# Mutational analysis of a minibinder against an HPt domain

The target sequence, from a Chitinophagaceae histidine-containing phosphotransfer (HPt) domain protein: MAGTNNYDLSLLEQLDDKSALLDVLDLFLKDTPEQVRQLALSTRAGEWESVSELAHKLKGSLSMLQAKSLVNQLASIEKTAKSAEDKTPIAGWVVEVEATFEVFRAELTKEVNMIRKEIG

The starting 74-residue minibinder: SERIIRALKRLIEIAREYFKENDVDDDDDADVEFMAKIFEILLKHALRSGDEGSIDKVEKLARKMLDKLIEFRR

The predicted pose of the binder on its target:
Amino acid sequence: MAGTNNYDLSLLEQLDDKSALLDVLDLFLKDTPEQVRQLALSTRAGEWESVSELAHKLKGSLSMLQAKSLVNQLASIEKTAKSAEDKTPIAGWVVEVEATFEVFRAELTKEVNMIRKEIG
Amino acid sequence: SERIIRALKRLIEIAREYFKENDVDDDDDADVEFMAKIFEILLKHALRSGDEGSIDKVEKLARKMLDKLIEFRR
Repeated sequence: MAGTNNYDLSLLEQLDDKSALLDVLDLFLKDTPEQVRQLALSTRAGEWESVSELAHKLKGSLSMLQAKSLVNQLASIEKTAKSAEDKTPIAGWVVEVEATFEVFRAELTKEVNMIRKEIG
Repeated sequence: SERIIRALKRLIEIAREYFKENDVDDDDDADVEFMAKIFEILLKHALRSGDEGSIDKVEKLARKMLDKLIEFRR
């Protein structure tokens, strides 16, 4: 099976409980879209402390799904929002995160639906 | 239930100790908050199954999740 480069479920699949796996994945799909939306809103508002906090939170949660591309992008956003004098790169990076996240969301939703059909 | 609360507190303490031992400069509250939501889901399923050692299995998985979290911070 061709793997996706937006996430990897191998860690969570060790649960040997598909129902538990689905509940965990549903948590990701429920919580992360609003966090990404708030990240974009805070960036447009120039609320850099909020940007750093949201990027940090998303980075931590998406690390559990081994979403390397998103985690790397979020790490750059977090560091710049926290430490850099020049914040102007953040807006473009957030646009990139939004695009990558939508692909991740679509792929993960498809995976969740496939697992749900397997259970029955 | 009381068993879930006790097990959850233990897992949260393990996570906080893990961050300190690995010298991760991090917002511990944010990382622990999300991990606690995952831990609660896992514990509820383990207790529902009635399987002996199910809580131990959750703890082992939690340690692997923490290892991965630290790996991605480097």

The site is mostly helical. Target Leu11, Leu12, Leu15, Val24, Leu27, Phe28 and Met64 offer a hydrophobic surface to binder helices 2 and 3, alongside polar residues such as target Asp23, His56 and Ser63. The structures here are modeled, and every effect on binding is a prediction, not a measurement.

Each step mutates the binder and is compared with the working design, the best so far. Mutations carry forward only where stated.

## Step 1: p.His45Asn

Binder His45, on helix 2, rests against target Ser19 and Ala20 and hydrogen-bonds to Asp23. Asparagine is predicted to be deleterious. It keeps the hydrogen bond but loses the packing, suggesting that the ring itself contributes.

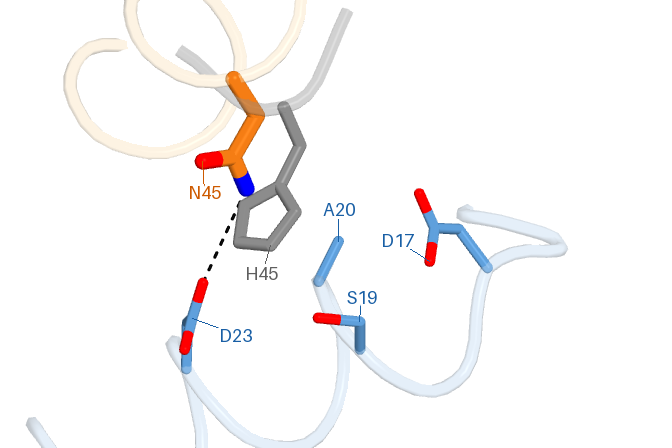
Binder p.His45Asn near target Ser19, Ala20 and Asp23, with the old side chain gray, the new orange and target residues blue. Throughout, dashed lines are the polar contacts of just the one model drawn; the text follows the consensus of the predictions, so the two can differ.

## Step 2: p.Asp27Glu, p.His45Thr, p.Phe72Met

Binder His45 changes along with Asp27, a loop residue without a stable partner, and Phe72, which contacts target Ser63, Gln66, Lys68 and Val71 from helix 3. The variant is inferior by the score. Methionine keeps those partners and glutamate grazes target Lys82. Threonine meets target Asp17 and Ala20 but loses the Asp23 bond, one possible cause.

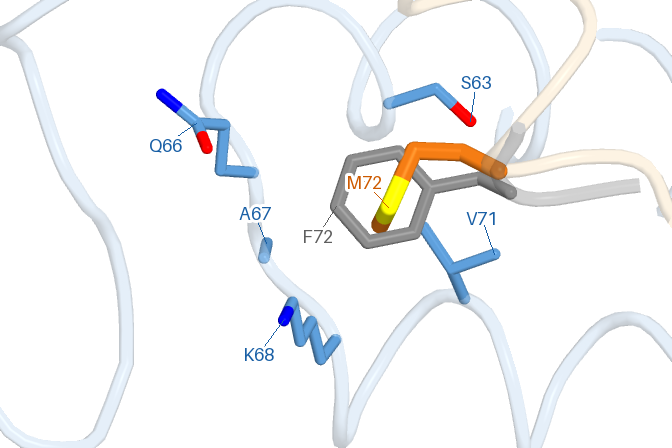
Binder p.Phe72Met beside target Ser63, Gln66, Lys68 and Val71.

## Step 3: p.Phe72Leu

Binder Phe72, on that same patch, now changes alone. The variant is predicted to bind more tightly and becomes the working design. Leucine retains target Ser63, Gln66 and Lys68 but not Val71, while binder Leu42 and Leu61 reach target Val24 and Leu12, respectively. A smaller hydrophobic group may let both helices settle better.

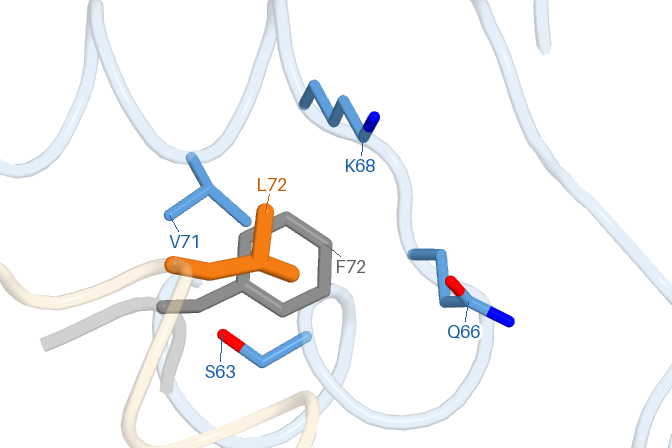
Binder p.Phe72Leu beside target Ser63, Gln66, Lys68 and Val71.

## Step 4: p.Ile38Val, p.Leu61Val

Binder Ile38 (helix 2) contacts target Val24, Phe28 and Met64; binder Leu61 (helix 3) contacts target Leu11, Leu12 and Leu15. The predicted effect is positive, and both mutations carry forward. The valines give up target Phe28 and Leu12, but binder Lys57 now touches target Leu15 and bonds to the Gln14 backbone. Shorter side chains may permit a closer approach, though neither is tested alone.

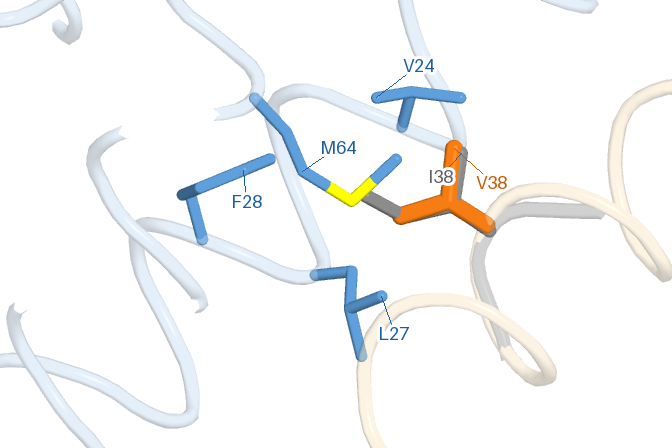
Binder p.Ile38Val among target Val24, Leu27, Phe28 and Met64.

## Step 5: p.Val38Tyr, p.His45Trp, p.Leu72Tyr

Binder Val38 sits on target Val24 and Met64, while binder His45 and Leu72 occupy the target's Asp23 and Ser63 patches. The combination is predicted to be severely damaging. The tyrosines add target Leu27 and Val71, but tryptophan bonds to Asp17 instead of Asp23, and binder Phe34 leaves target Leu27 and Phe28. The added bulk probably distorts the fit.

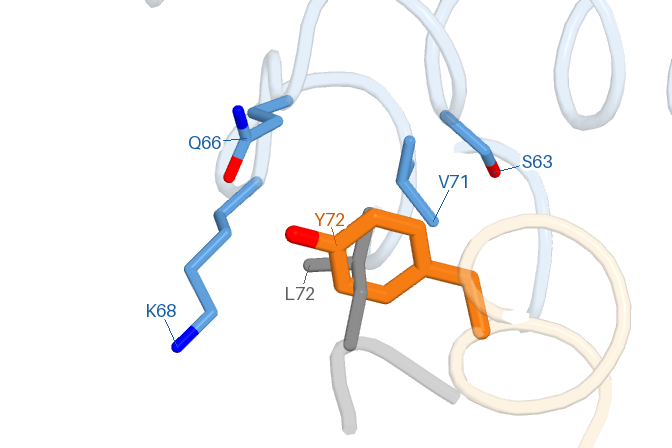
Binder p.Leu72Tyr beside target Ser63, Gln66, Lys68 and Val71.

## Step 6: p.Phe34Ser, p.Phe39Ile, p.Met65Trp

Binder Phe34 (helix 2) covers target Leu27, Phe28 and Ser61. Binder Phe39 and Met65 share target Met64, the latter also reaching Leu11 and Leu12. This variant is predicted to bind more weakly. Serine and tryptophan form hydrogen bonds to the target backbone, while isoleucine has no stable contact. Lost packing or tryptophan's bulk could outweigh the new bonds.

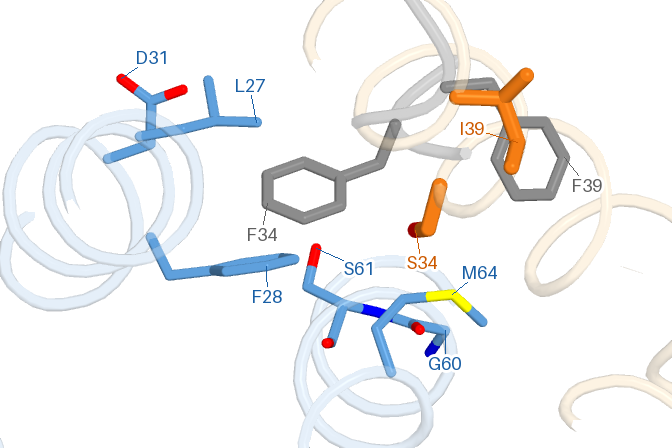
Binder p.Phe34Ser and p.Phe39Ile near target Leu27, Phe28, Ser61 and Met64.

## Step 7: p.Asp25Ala, p.Asp26Pro

In the binder loop, Asp25 grazes target His56, and Asp26 currently lacks a partner. The predicted effect is negative. Neither replacement engages the target, and binder Lys57 loses its bond to target Gln14. Proline may restrict the loop, but local contacts do not explain the result.

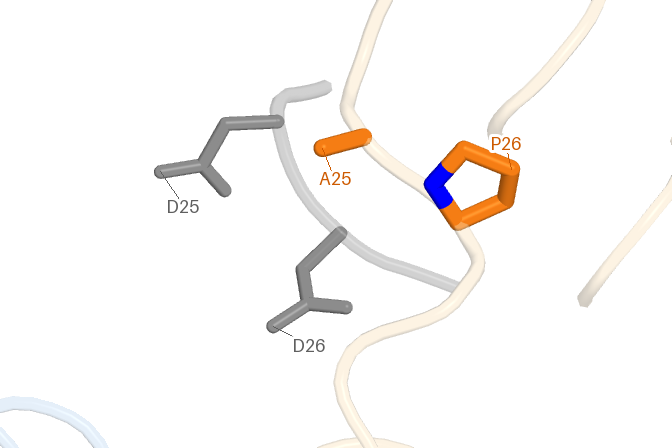
Binder p.Asp25Ala and p.Asp26Pro, with the old binder overlaid on the new pose and no target residue close enough to draw.

## Step 8: p.Ala30Ser

Binder Ala30, early in helix 2, makes no lasting target contact. Serine is predicted to be neutral. It only brushes target His56, probably too lightly to matter.

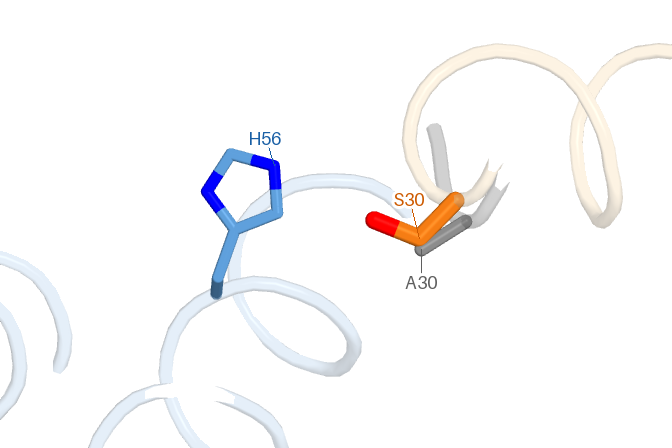
Binder p.Ala30Ser near target His56.

## Step 9: p.Phe34Ser

Binder Phe34, over target Leu27, Phe28 and Ser61, changes alone this time. The mutation is predicted to be tolerated. Serine hydrogen-bonds to target Ser61 and binder Val38 picks up target Phe28, plausibly offsetting the lost ring. Serine alone therefore does not explain step 6.

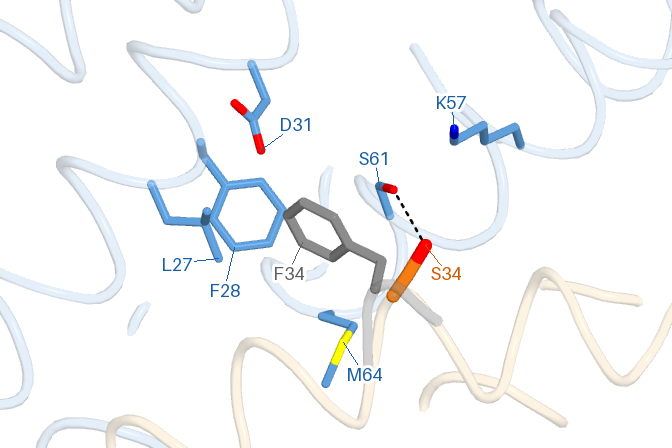
Binder p.Phe34Ser near target Leu27, Phe28 and Ser61.

## Step 10: p.Asp31His, p.Phe34Ser

The same serine mutation accompanies replacement of binder Asp31, which hydrogen-bonds to target His56 from helix 2. The variant is comparable by the score. Histidine bonds to target His56 and the Gly60 backbone, and serine to Ser61. Extra hydrogen bonds may gain little because they replace bonds to water.

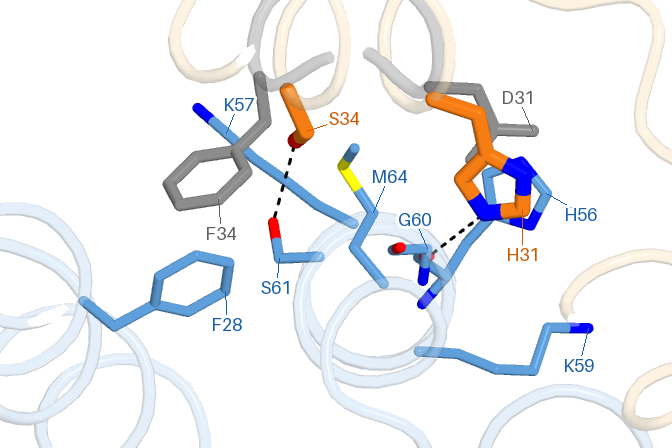
Binder p.Asp31His and p.Phe34Ser near target His56, Gly60 and Ser61.

## Step 11: p.His45Val

Valine replaces binder His45, the partner of target Ser19, Ala20 and Asp23. The variant is predicted to bind far more weakly. Valine touches target Asp17 and Ala20 but cannot hydrogen-bond to Asp23, and binder Leu42 loses target Leu12 and Val24. A short nonpolar group appears ill suited to this acidic patch.

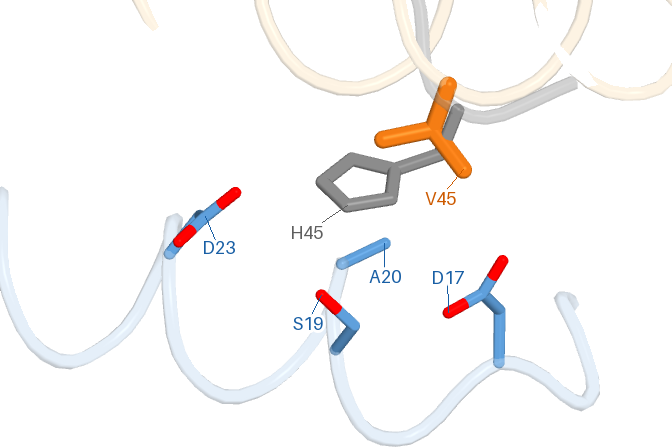
Binder p.His45Val near target Asp17, Ser19, Ala20 and Asp23.

## Step 12: p.Asp27Ser, p.Ala30Ser, p.Leu69Ile

Binder Asp27 and Ala30 lack stable partners, and Leu69 (helix 3) touches target Ser63. The set is predicted to be advantageous and joins the working design. Isoleucine adds target Met64, and the binder Lys68 backbone bonds to target Gln66; the serines make little or no contact. Better helix 3 packing is plausible, although reduced loop charge could also contribute.

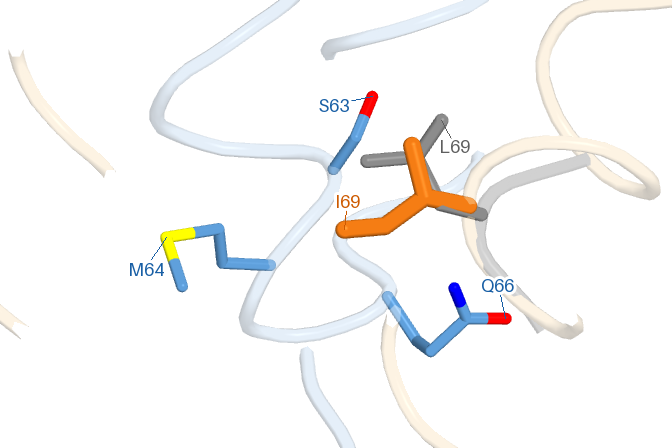
Binder p.Leu69Ile beside target Ser63, Met64 and Gln66.

## Step 13: p.Phe34Val, p.Leu72Phe

Binder Phe34 now contacts target Leu27, Phe28, Asp31 and Ser61; binder Leu72 contacts target Ser63, Gln66, Lys68 and Val71. The pair is predicted to be deleterious. Valine reaches only target Ser61 and Met64. Phenylalanine keeps leucine's partners, but the backbone bond to target Gln66 disappears. Given step 3, the ring at binder position 72 is a likely contributor.

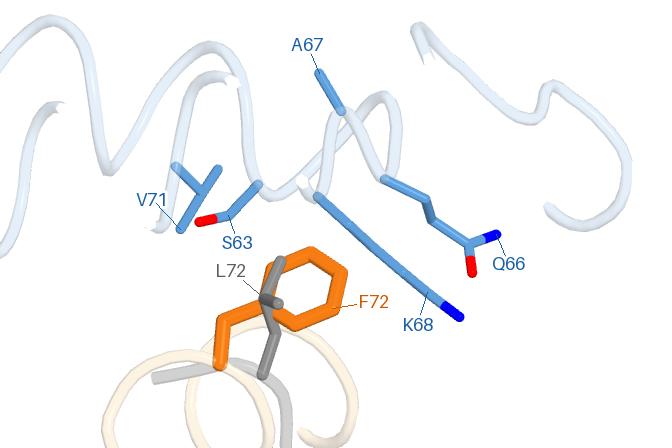
Binder p.Leu72Phe beside target Ser63, Gln66, Lys68 and Val71.

## Step 14: p.Arg10Lys, p.Phe34Ser, p.Lys68Ala

Binder Arg10 (helix 1) has no stable target contact, Phe34 covers target Leu27 and Phe28, and binder Lys68 leans on target Gln66. The predicted effect is negligible. Binder Lys10 stays unengaged, and serine again bonds to target Ser61. Alanine preserves the backbone bond to Gln66, suggesting that the long side chain is dispensable.

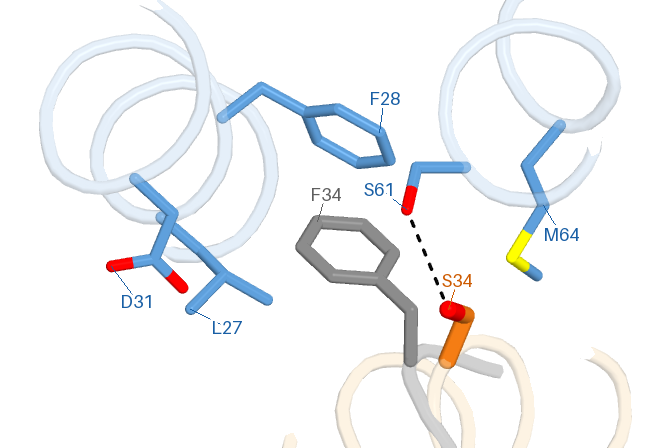
Binder p.Phe34Ser near target Leu27, Phe28, Asp31 and Ser61.

## Step 15: p.Asp31Val, p.Leu72Asp

Binder Asp31 bonds to target His56, and binder Leu72 fills the patch between target Ser63 and Val71. Replacing both is predicted to be damaging. Valine contacts target His56 and Gly60 without a hydrogen bond. Aspartate bonds to target Ser63 but abandons Gln66 and Lys68. Either loss, or partial burial of a charge, could be responsible.

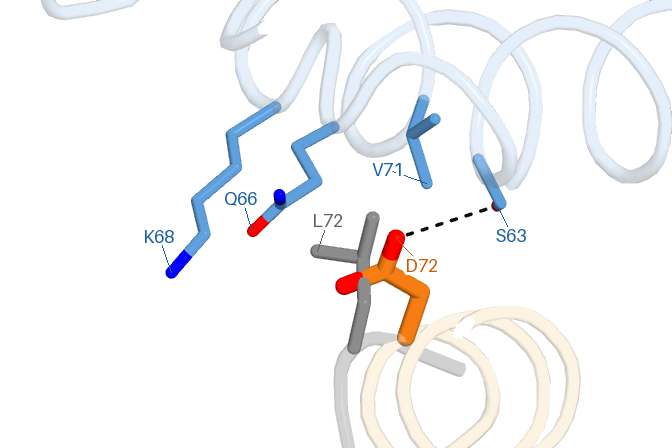
Binder p.Leu72Asp beside target Ser63, Gln66, Lys68 and Val71.

## Step 16: p.His45Arg, p.Lys68Asn

Binder His45 and Lys68 hydrogen-bond to target Asp23 and Gln66, respectively. By the score, the variant is inferior. Arginine keeps histidine's packing and forms a salt bridge with target Asp23; asparagine touches Gln66 without the backbone bond. That loss, or arginine's flexibility, may outweigh the charge pairing.

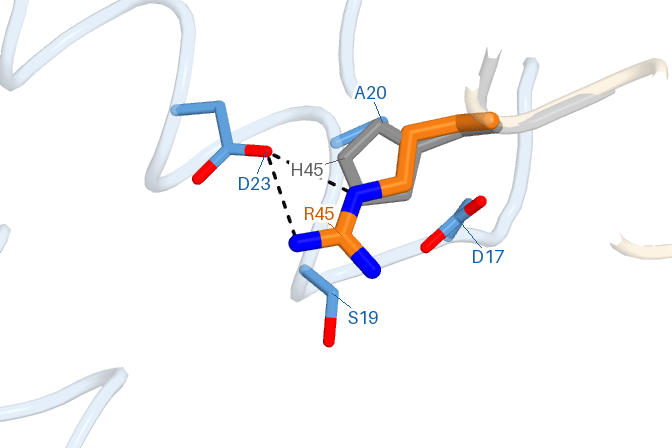
Binder p.His45Arg near target Ser19, Ala20 and Asp23.

## Step 17: p.Arg73Asn

Binder Arg73, near the end of helix 3, lies close to the like-charged target Lys59. Asparagine is predicted to be neutral. It removes that pairing and bonds to target Ser63, while binder Met65 loses target Leu11. These changes may cancel, or the repulsion may be weak.

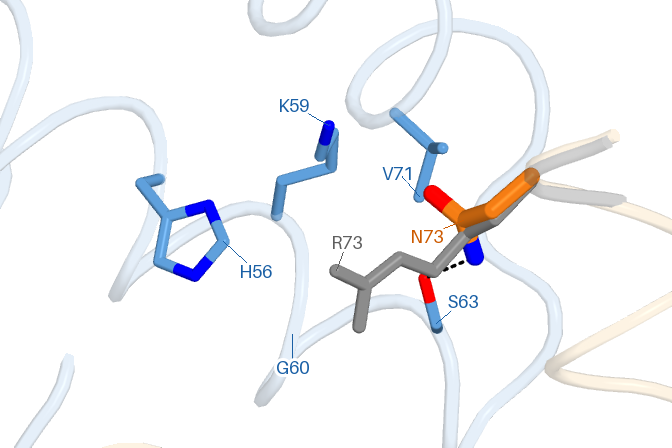
Binder p.Arg73Asn near target Lys59 and Ser63.

## Final design

The best design comes from step 12 and is far superior to the start by the score, with a confidently predicted interface. It carries p.Asp27Ser, p.Ala30Ser, p.Ile38Val, p.Leu61Val, p.Leu69Ile and p.Phe72Leu.

Final sequence: SERIIRALKRLIEIAREYFKENDVDDSDDSDVEFMAKVFEILLKHALRSGDEGSIDKVEKVARKMLDKIIELRR

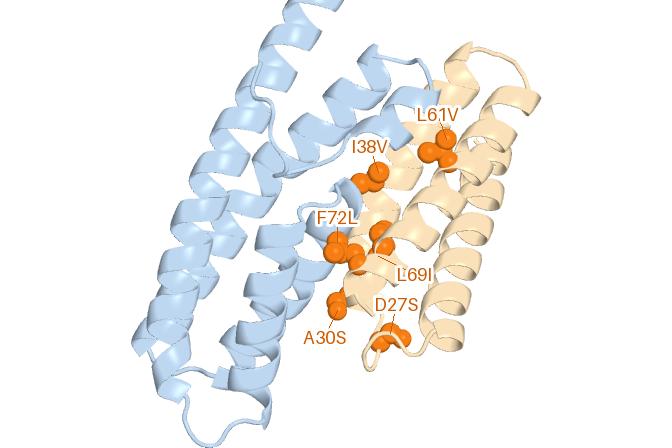
The final complex, with the target pale blue, the binder pale orange and mutated side chains as orange spheres.

## What the target wants from a binder

The predictions favor modestly sized nonpolar side chains on the target's Leu11, Leu15, Val24 and Met64 surface, supplied by binder Met35, Val38, Ile41, Leu42, Val61, Met65 and Ile69. Single mutations support leucine over phenylalanine at binder position 72, and histidine at 45, where it combines packing with a bond to target Asp23. Binder Asp31, Lys37 and Lys57 provide polar links to target His56, Asp31 and Gln14, respectively.

Binder position 34 accepts phenylalanine or serine, and 30, 68 and 73 allow some variation. The predictions disfavor replacing binder His45, especially with valine. Evidence from combined mutations also argues against several bulky aromatics at once, aspartate at 72, and the alanine–proline loop change. Added hydrogen bonds or salt bridges do not by themselves ensure tighter predicted binding.